Side-chain swaps in a minibinder against 3-phospho-D-glycerate guanylyltransferase

The target is 3-phospho-D-glycerate guanylyltransferase from Alphaproteobacteria.

Target sequence: MSVVAIIPVRSLIDGKTRLAPVLDGAERYKFSARLLAHTLRTTAALAVNTMVVSRCLEAREMAHASGAHNLFEVTRGGLNPALNRASKVARARGAARILVLPADLPFVCLDDLHTLIWHAGRAGAAIAPDQLRDGTNALCIPAGHSFRFRFGVGSFFRHQREAEKVGLDMAVVCRPSLAFDVDWPNDFSQLKALEERNRGTHFTAGLQNTT

Starting minibinder: MNYKEGFFDFVDELEEYVEEQGLDYDSVKDPKVRKALIAKAKKRGLDRDERLMAFSSIFDNDTGDLMMAFYDEEN

Co-folded model of the target and the binder:
Amino acid sequence: MSVVAIIPVRSLIDGKTRLAPVLDGAERYKFSARLLAHTLRTTAALAVNTMVVSRCLEAREMAHASGAHNLFEVTRGGLNPALNRASKVARARGAARILVLPADLPFVCLDDLHTLIWHAGRAGAAIAPDQLRDGTNALCIPAGHSFRFRFGVGSFFRHQREAEKVGLDMAVVCRPSLAFDVDWPNDFSQLKALEERNRGTHFTAGLQNTT
Amino acid sequence: MNYKEGFFDFVDELEEYVEEQGLDYDSVKDPKVRKALIAKAKKRGLDRDERLMAFSSIFDNDTGDLMMAFYDEEN
């Protein structure tokens, strides 16, 4: 069954502004680009077609360089309308399922994405919550389905309500690698502390804490 | 996280309204648009914190400047 990964990217240049207390603009760009590159490498290893959905030229250039498909131009109507359209485009291109995977998960890995997709195939859909079980960090559903994306406040609950409304069974998949996202200064500090205890290439390497 | 009964119904309705009216990030820079959205949420019985939470869910930008605009409009 064919799966298309959809990676929504707002902006590498103007994104991650919640991290402004700890990273300047150039550092936020670099960090965001590293996260996107990791997400693209992970979906490439999953052997699925990848679609980066963005108005950001730099993100679309990274997608192209990685072998991902070109970006669907979206209105400035927000994340959810963009994803609703991208799901239909994926179906029109022959996808049976989509995997929505924001580029915020430094620990996202092949095994846990396989697990999420497997549960979606058995149940109908699958959702991976954030650490607080309030938001949604990954979502796998049938492509072009009437299911409307409800990212935002309380999306873990809103997506499950939406699934019930449209008669789609949804499994909850709780994996630490899918639960940890970096949106706030505390998340960045936690990531940096973990990386300082480990040897190897790190997302926080060479970044300075600025305010 | 505890959400008041009916809050998610309002957020869904507001998202549909925004889509129907073609509103976007630039639209909410207009105080008339913000005042209309606030009035709509007040008619639904949402308090100030609930209204700000709903607007942040729909018009979230990473800068937070739109949320400050809604906050200023409420005060």
């Amino acid at each position: 069954m064919s799966v298309v990964a959809i990676i929504p990217v707002r902006s590498l240049i103007d994104g991650k502004t919640r991290l402004a207390p700890v990273l300047d603009g150039a550092e936020r760009y670099k960090f965001s680009a590293r996260l996107l590159a990791h997400t693209l490498r992970t979906t490439a290893a999953l052997a699925v077609n990848t679609m980066v959905v963005s108005r950001c030229l730099e993100a679309r250039e990274m997608a192209h360089a990685s072998g991902a498909h070109n970006l669907f131009e979206v209105t400035r109507g927000g994340l959810n309308p963009a994803l609703n359209r991208a799901s239909k485009v994926a179906r029109a291109r022959g996808a049976a399922r989509i995997l929505v995977l924001p580029a915020d998960l430094p620990f996202v890995c092949l095994d846990d994405l396989h697990t999420l997709i497997w549960h979606a195939g058995r149940a109908g859909a699958a959702i991976a919550p954030d650490q607080l079980r309030d938001g949604t960090n990954a979502l796998c559903i049938p492509a072009g389905h009437s299911f409307r994306f409800r990212f935002g406040v309380g999306s873990f609950f809103r997506h499950q309500r939406e699934a019930e409304k449209v008669g789609l069974d949804m499994a909850v998949v709780c994996r630490p690698s899918l639960a940890f996202d970096v949106d706030w200064p505390n998340d960045f500090s936690q990531l940096k502390a973990l990386e300082e205890r480990n040897r190897g290439t790190h997302f926080t390497a060479g970044l300075q804490n600025t305010t | 996280m505890n959400y008041k009964e009916g809050f998610f119904d309002f957020v869904d309705e507001l998202e549909e309204y925004v889509e129907e009216q073609g509103l976007d990030y630039d639209s909410v820079k207009d105080p008339k648009v913000r005042k209309a959205l606030i009035a709509k949420a007040k008619k639904r019985g949402l308090d100030r914190d609930e209204r700000l939470m709903a607007f942040s869910s729909i018009f979230d930008n990473d800068t937070g400047d739109l949320m400050m605009a809604f906050y200023d409009e409420e005060n």

However plausible they look, the structures and binding effects described here are computed predictions, not measurements.

The first design makes the swaps Y3F/D9E in the starting binder, our initial reference. Binder Y3 hydrogen-bonds to target D134 and rests against target V153, G154 and F157, while binder D9 forms a salt bridge with target R161. With both swaps in place, the binder is predicted to underperform the reference, and they are dropped. The variant cannot be placed reliably on the target, so either the missing hydroxyl or the longer acid could be responsible.

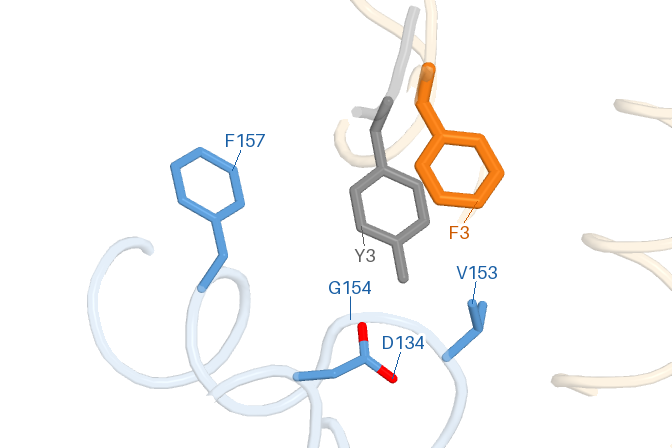
Y3F near target D134, V153, G154 and F157, with the old side chain gray, the new one orange and target residues blue. Each close-up shows one of several predicted models, with close polar atoms joined by dashes; the text goes by what most predictions agree on, which may be fewer bonds.

D12P/D26N changes two binder acids: D12, in helix 1, pairs with target R150 and R158, and D26, in helix 2, with target R76. The combination appears highly detrimental to predicted binding and is discarded. No dependable bound arrangement emerges. Both swaps remove a charge facing arginine, and proline probably also disrupts the helix.

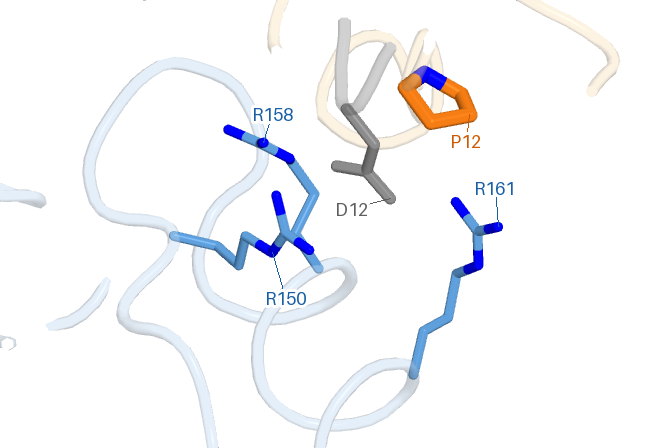
D12P laid onto the earlier design's placement, with target R150, R158 and R161.

R51M/M53K alters binder helix 4, where R51 has no lasting target contact and M53 leans on target V153. Edited this way, the binder is expected to bind more strongly, and it becomes the reference. M51 stays out of contact, and K53 still meets V153, presumably through its hydrocarbon stem. Binder S56 and N61 gain contacts with target V153 and R18 respectively, while binder Y3 and D12 lose some packing. These mixed changes do not clearly explain the gain.

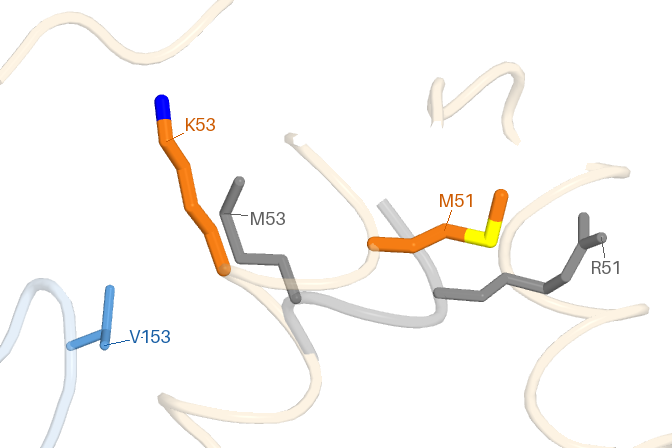
M53K and R51M, with target V153.

K53M/D62E restores the methionine beside target V153 and lengthens binder D62, a helix 5 residue that hydrogen-bonds to target T17. With these swaps, the modelled binder falls short of the reference, which stands. M53 keeps the valine contact, and E62 touches T17 without the hydrogen bond. This design alone cannot separate their effects.

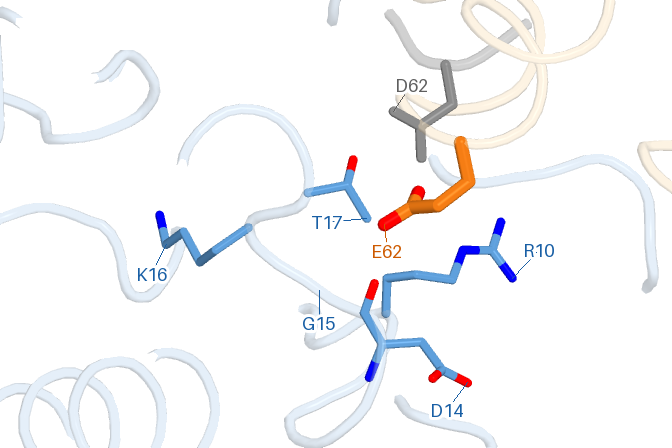
D62E, with target R10, K16 and T17 among its neighbors.

D62E now comes alone, changing the partner of target T17 while binder K53 stays. It appears detrimental to predicted binding and is not kept. Again the contact survives but the hydrogen bond goes, suggesting that an extra methylene misplaces the carboxylate. Since this swap is costly by itself, the previous design tells us little about K53.

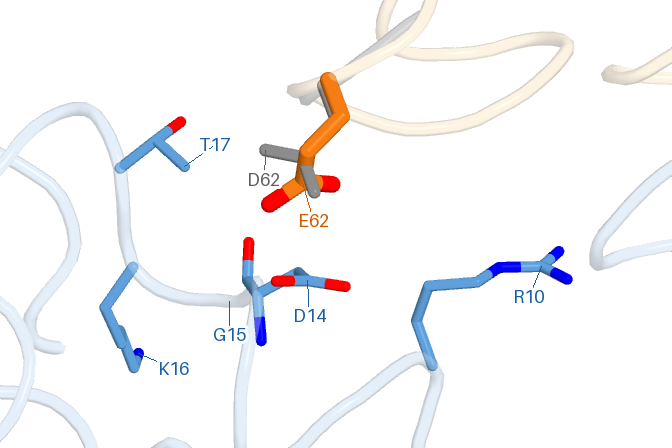
D62E, with the old binder laid onto the new placement near target R10, K16 and T17.

F8W/R44K enlarges binder F8, which lies in helix 1 against target G154, F157, R158 and R161, and changes binder R44, which sits in helix 3 without a steady target partner. So edited, the binder is expected to bind less strongly, and the reference is unchanged. W8 retains only F157 and R158. Binder D12 gains salt bridges, but binder M1 and Y3 lose packing against target D134, perhaps because the larger ring displaces the N-terminal loop.

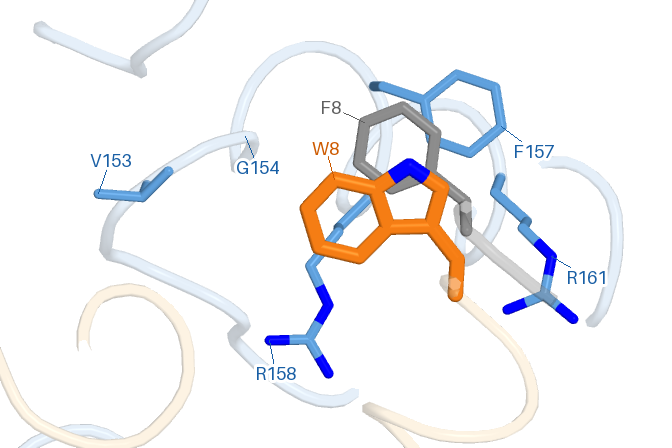
F8W, with target V153, G154, F157, R158 and R161.

F8W/A69L combines the same replacement of the interfacial phenylalanine with a swap at binder A69, a helix 5 residue that makes no regular target contact. With this pair in place, the binder is predicted to fall far below the reference and is set aside. Its position on the target is uncertain. Leucine might add strain within the binder, but no contacts are available to support that idea.

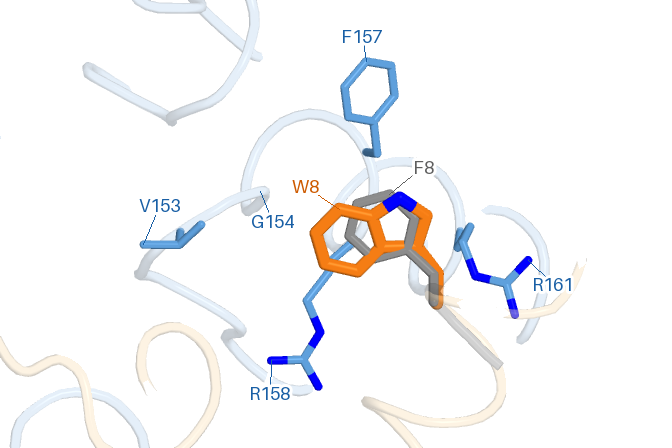
F8W from the F8W/A69L design, beside target G154, F157, R158 and R161.

F8W/N61K pairs the tryptophan with a swap at binder N61, which touches target R18 and hydrogen-bonds to target D183 from helix 5. The pair appears harmful to computed binding and is dropped. The binder shifts: W8 meets target R158 and R161, while K61 touches target R18 and V153 and forms a salt bridge with D183. Binder Y3 loses its hydrogen bond to target D134. Three setbacks with different partners suggest that tryptophan is too bulky here, although none tests it alone.

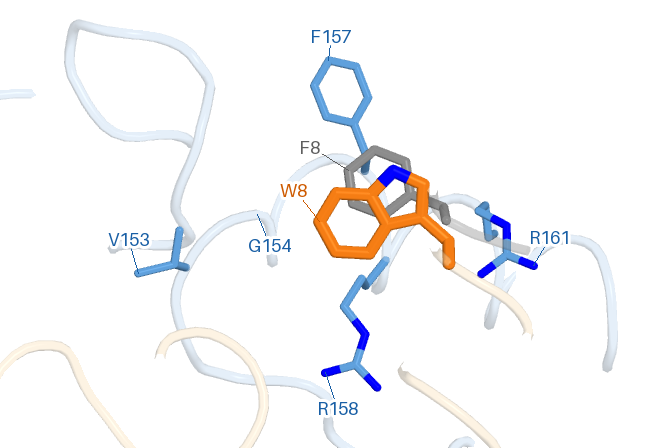
F8W from the F8W/N61K design, beside target V153, F157, R158 and R161.

F8L/E15L puts two leucines on binder helix 1. One replaces the ring lying against target G154, F157, R158 and R161, and the other replaces an acid paired with target R150 and R158. After these swaps the binder is expected to bind more tightly, and it becomes the reference. L8 keeps those contacts except R161, and L15 grazes target N80, F149 and R150. Binder Y3, F7 and V11 all gain contact with target V153. Closer nonpolar packing may outweigh the lost salt bridges, though neither leucine can be credited separately.

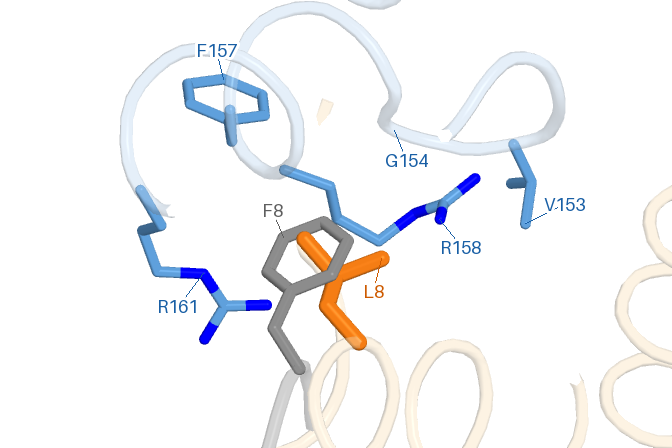
F8L, with target V153, G154, F157, R158 and R161.

V11E/Y25E introduces two acids. Binder V11 sits against target V153 and R158, while binder Y25 lies along target R76 and shares a backbone hydrogen bond with it. With both in place, the design is predicted to underperform the reference badly and is discarded. It has no reliable bound position. Even near arginines, a carboxylate is probably a poor substitute for a side chain that packs, because burying charge is costly.

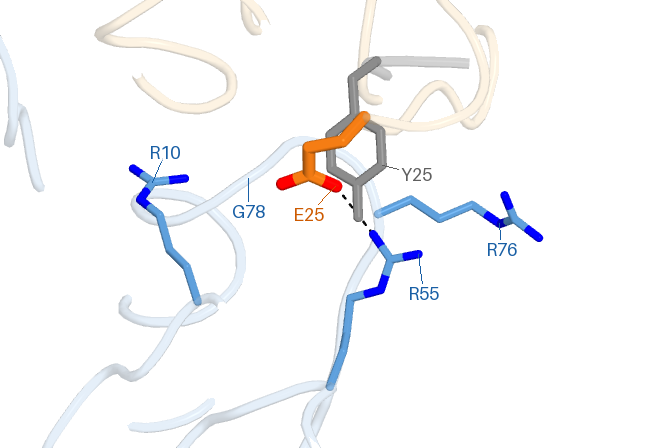
Y25E, with target R10, R55, R76 and G78.

E19L/D24W removes two acids: binder E19, paired with target R148, and binder D24, a loop residue touching target R76. The swaps appear very damaging to predicted binding and are not kept. The complex cannot be modelled with confidence. Losing the salt bridge and crowding the loop are both plausible causes.

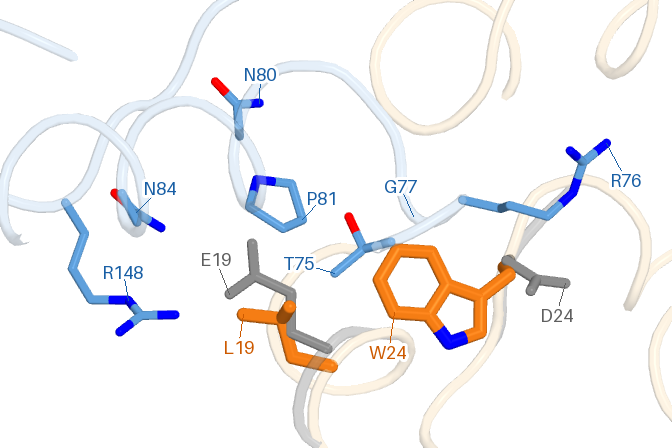
E19L and D24W laid onto the earlier design's placement, near target R76, N80, P81 and R148.

I58V trims one carbon from a binder helix 4 residue that only brushes target G77. With this trim, the binder is expected to bind more strongly, and it takes over as the reference. V58 touches G77 just as lightly. Elsewhere, binder L8 gains contact with target V153, and binder D26 loses its salt bridge to target R76. The helices may settle differently, but the local contacts do not explain the improvement.

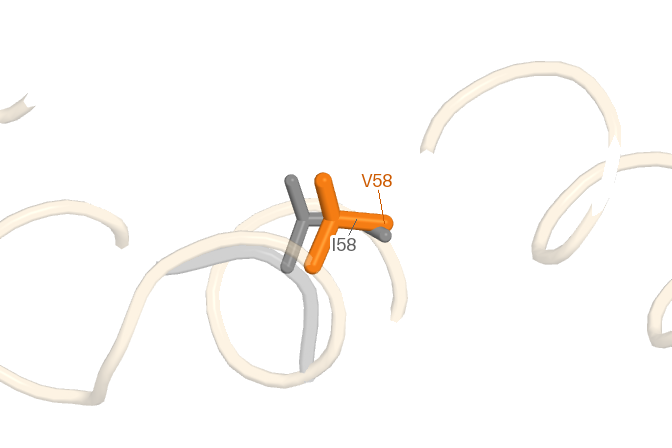
I58V, with no target residue near enough to draw.

L8S puts a small polar residue where binder L8 nestles against target V153, G154 and R158. With serine in place, the binder is predicted to trail the reference by a wide margin, so leucine stays. No trustworthy placement is found. Taken with the phenylalanine and tryptophan designs, this single swap suggests that the position needs nonpolar bulk of moderate size.

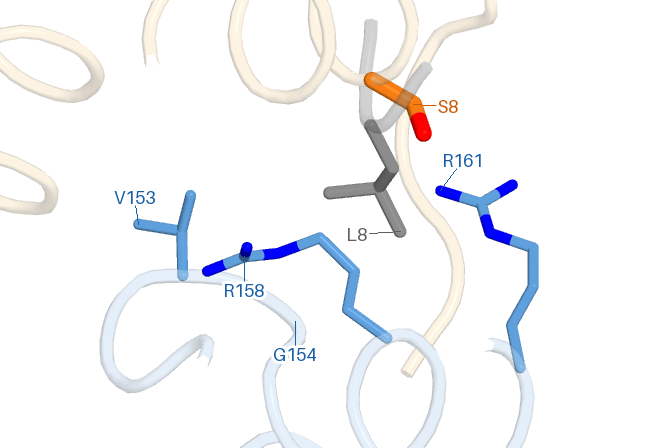
L8S laid onto the earlier design's placement, with target V153, G154, R158 and R161.

Y3N replaces the binder tyrosine that hydrogen-bonds to target D134 and lies against both that residue and target V153. The swap appears severely detrimental to modelled binding and is rejected. N3 makes no persistent target contact. Asparagine can form hydrogen bonds, but it probably lacks the reach and packing surface of the ring.

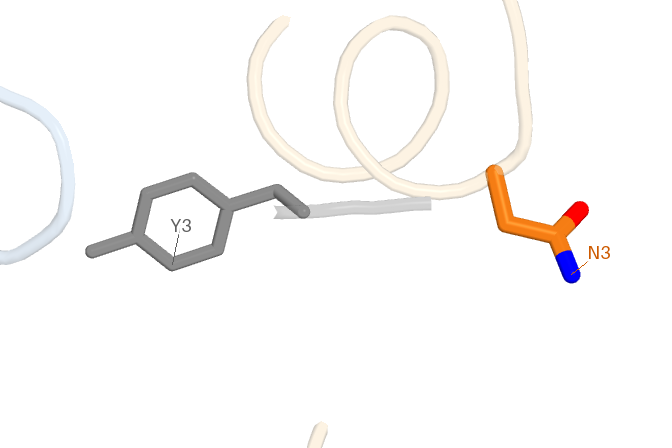
Y3N, with the old binder laid onto the new placement and no target residue near enough to draw.

A54L/N61D changes binder A54, which has no steady target partner in helix 4, and binder N61, which now hydrogen-bonds to target R18. Edited this way, the binder is expected to bind about as strongly, and the reference stays. L54 remains out of contact, D61 forms a salt bridge with R18, and binder D62 gains one with target R10. New ion pairs need not add affinity, perhaps because they replace good interactions with water or an existing hydrogen bond.

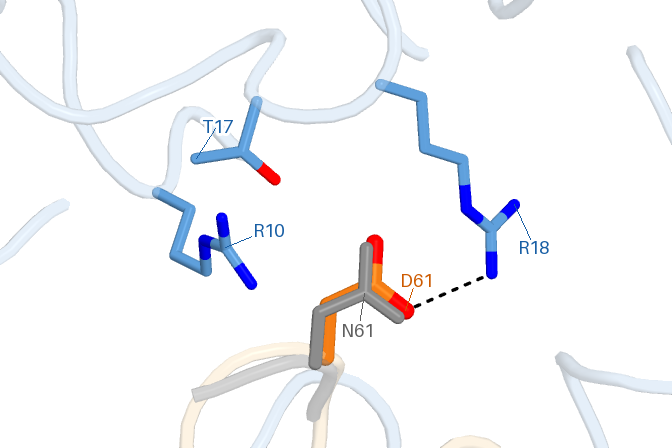
N61D, with target R10, T17 and R18.

Y3L/S57A removes two binder hydroxyls. That of Y3 bonds to target D134, while S57, in helix 4, lies against target G152 and V153 and bonds to the valine's backbone. With both swaps, the binder is predicted to fare far worse than the reference, and neither is kept. The bound geometry is unresolved. Losing both hydrogen bonds is a likely cause, but position 3 is sensitive by itself, so the share due to S57A is unknown.

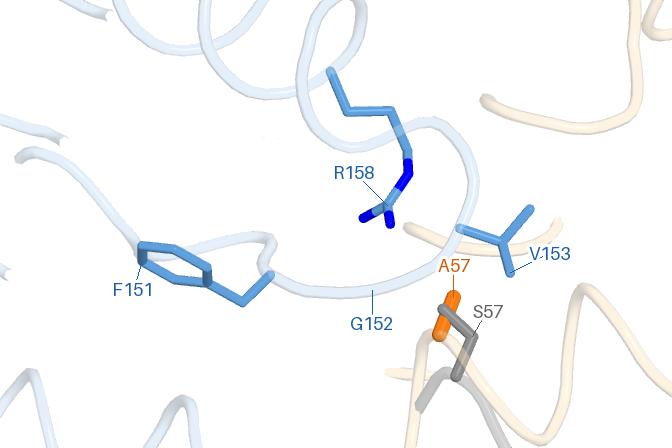
S57A, with target F151, G152, V153 and R158.

Y3F/D9E returns on the current reference, where binder Y3 still bonds to target D134 and binder D9 pairs with target R161. The pair appears strongly detrimental to predicted binding and is dropped. F3 keeps contact with target V153 but loses D134, and E9 only skims R161. Each seemingly conservative swap gives up a polar interaction, and either loss could matter.

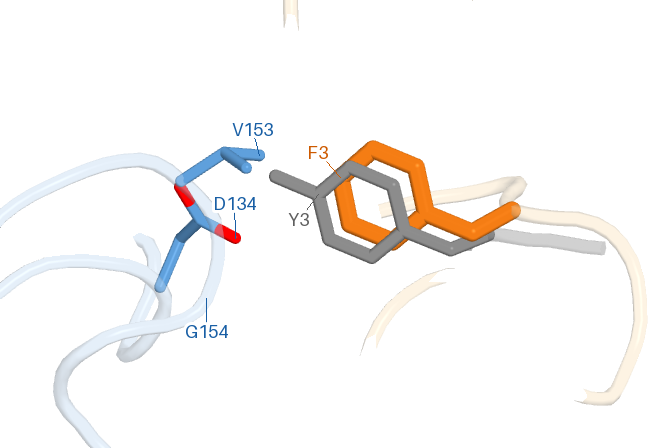
Y3F, with target D134, V153 and G154.

D12E lengthens the binder acid that forms salt bridges with target R150, R158 and R161. So edited, the binder is expected to bind much less strongly, and aspartate stays. E12 holds R150 and R158 but loses R161, and binder L8 loses contact with target R158. Since the charge is unchanged, the likely explanation is that the shorter side chain fits this arginine cluster better.

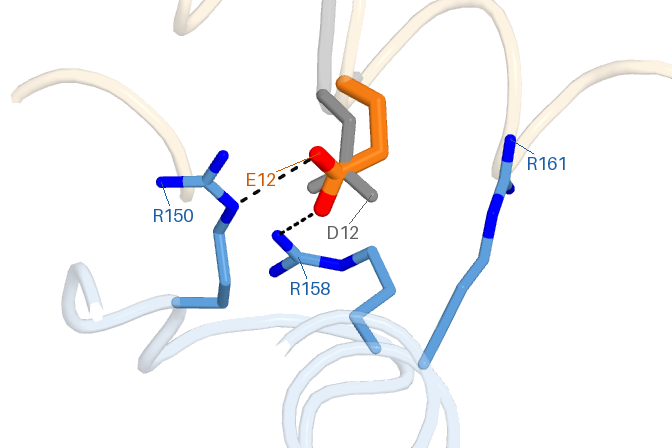
D12E, with target R150, R158 and R161.

The best design overall carries F8L/E15L/R51M/M53K/I58V. It has a confidently modelled interface and is predicted to bind far better than the starting binder.

Final sequence: MNYKEGFLDFVDELLEYVEEQGLDYDSVKDPKVRKALIAKAKKRGLDRDEMLKAFSSVFDNDTGDLMMAFYDEEN

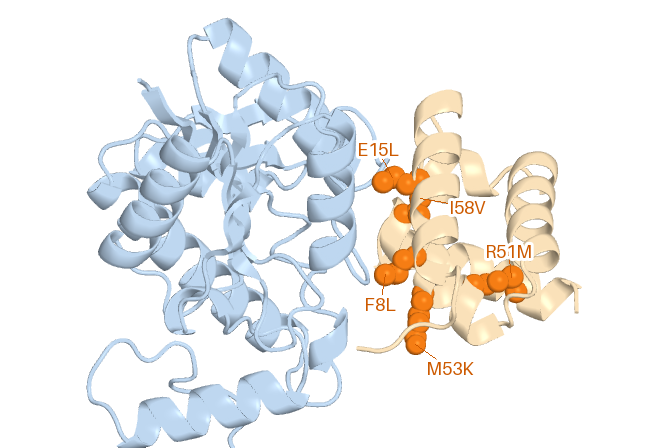
The whole final complex, with the target pale blue, the binder pale orange and side chains that differ from the start as orange spheres.

The predictions favor a binder that gathers nonpolar side chains around target V153 and meets the nearby arginines with well-placed acids. Binder Y3, F7, L8 and V11 supply that packing, and L15 extends it to target N80 and R150. Position 8 seems best served by a medium-sized hydrophobic residue, and position 3 by tyrosine, which offers both a ring and a hydroxyl for target D134. Binder S57 adds a hydrogen bond to the backbone of target V153.

Among the binder's acids, the clearest preferences are for aspartate over glutamate at 12, facing target R150, R158 and R161, and at 62, though its bond to target T17 is absent from the final model. Further salt bridges join binder D9 to target R161, E16 to target R150 and K165, E19 to target R148, and D60 to target R10. Binder D24 and Y25 hold target R76, and either asparagine or aspartate at 61 appears to suit target R18.

The predictions disfavor small polar residues at binder positions 3 and 8 and longer acids at 12 and 62. On the weaker evidence of paired swaps, they also discourage tryptophan at 8, proline at 12, acids at 11 and 25, and large hydrophobic residues at 19 and 24. Against this arginine-rich surface, they favor negative charge only where its length and position fit.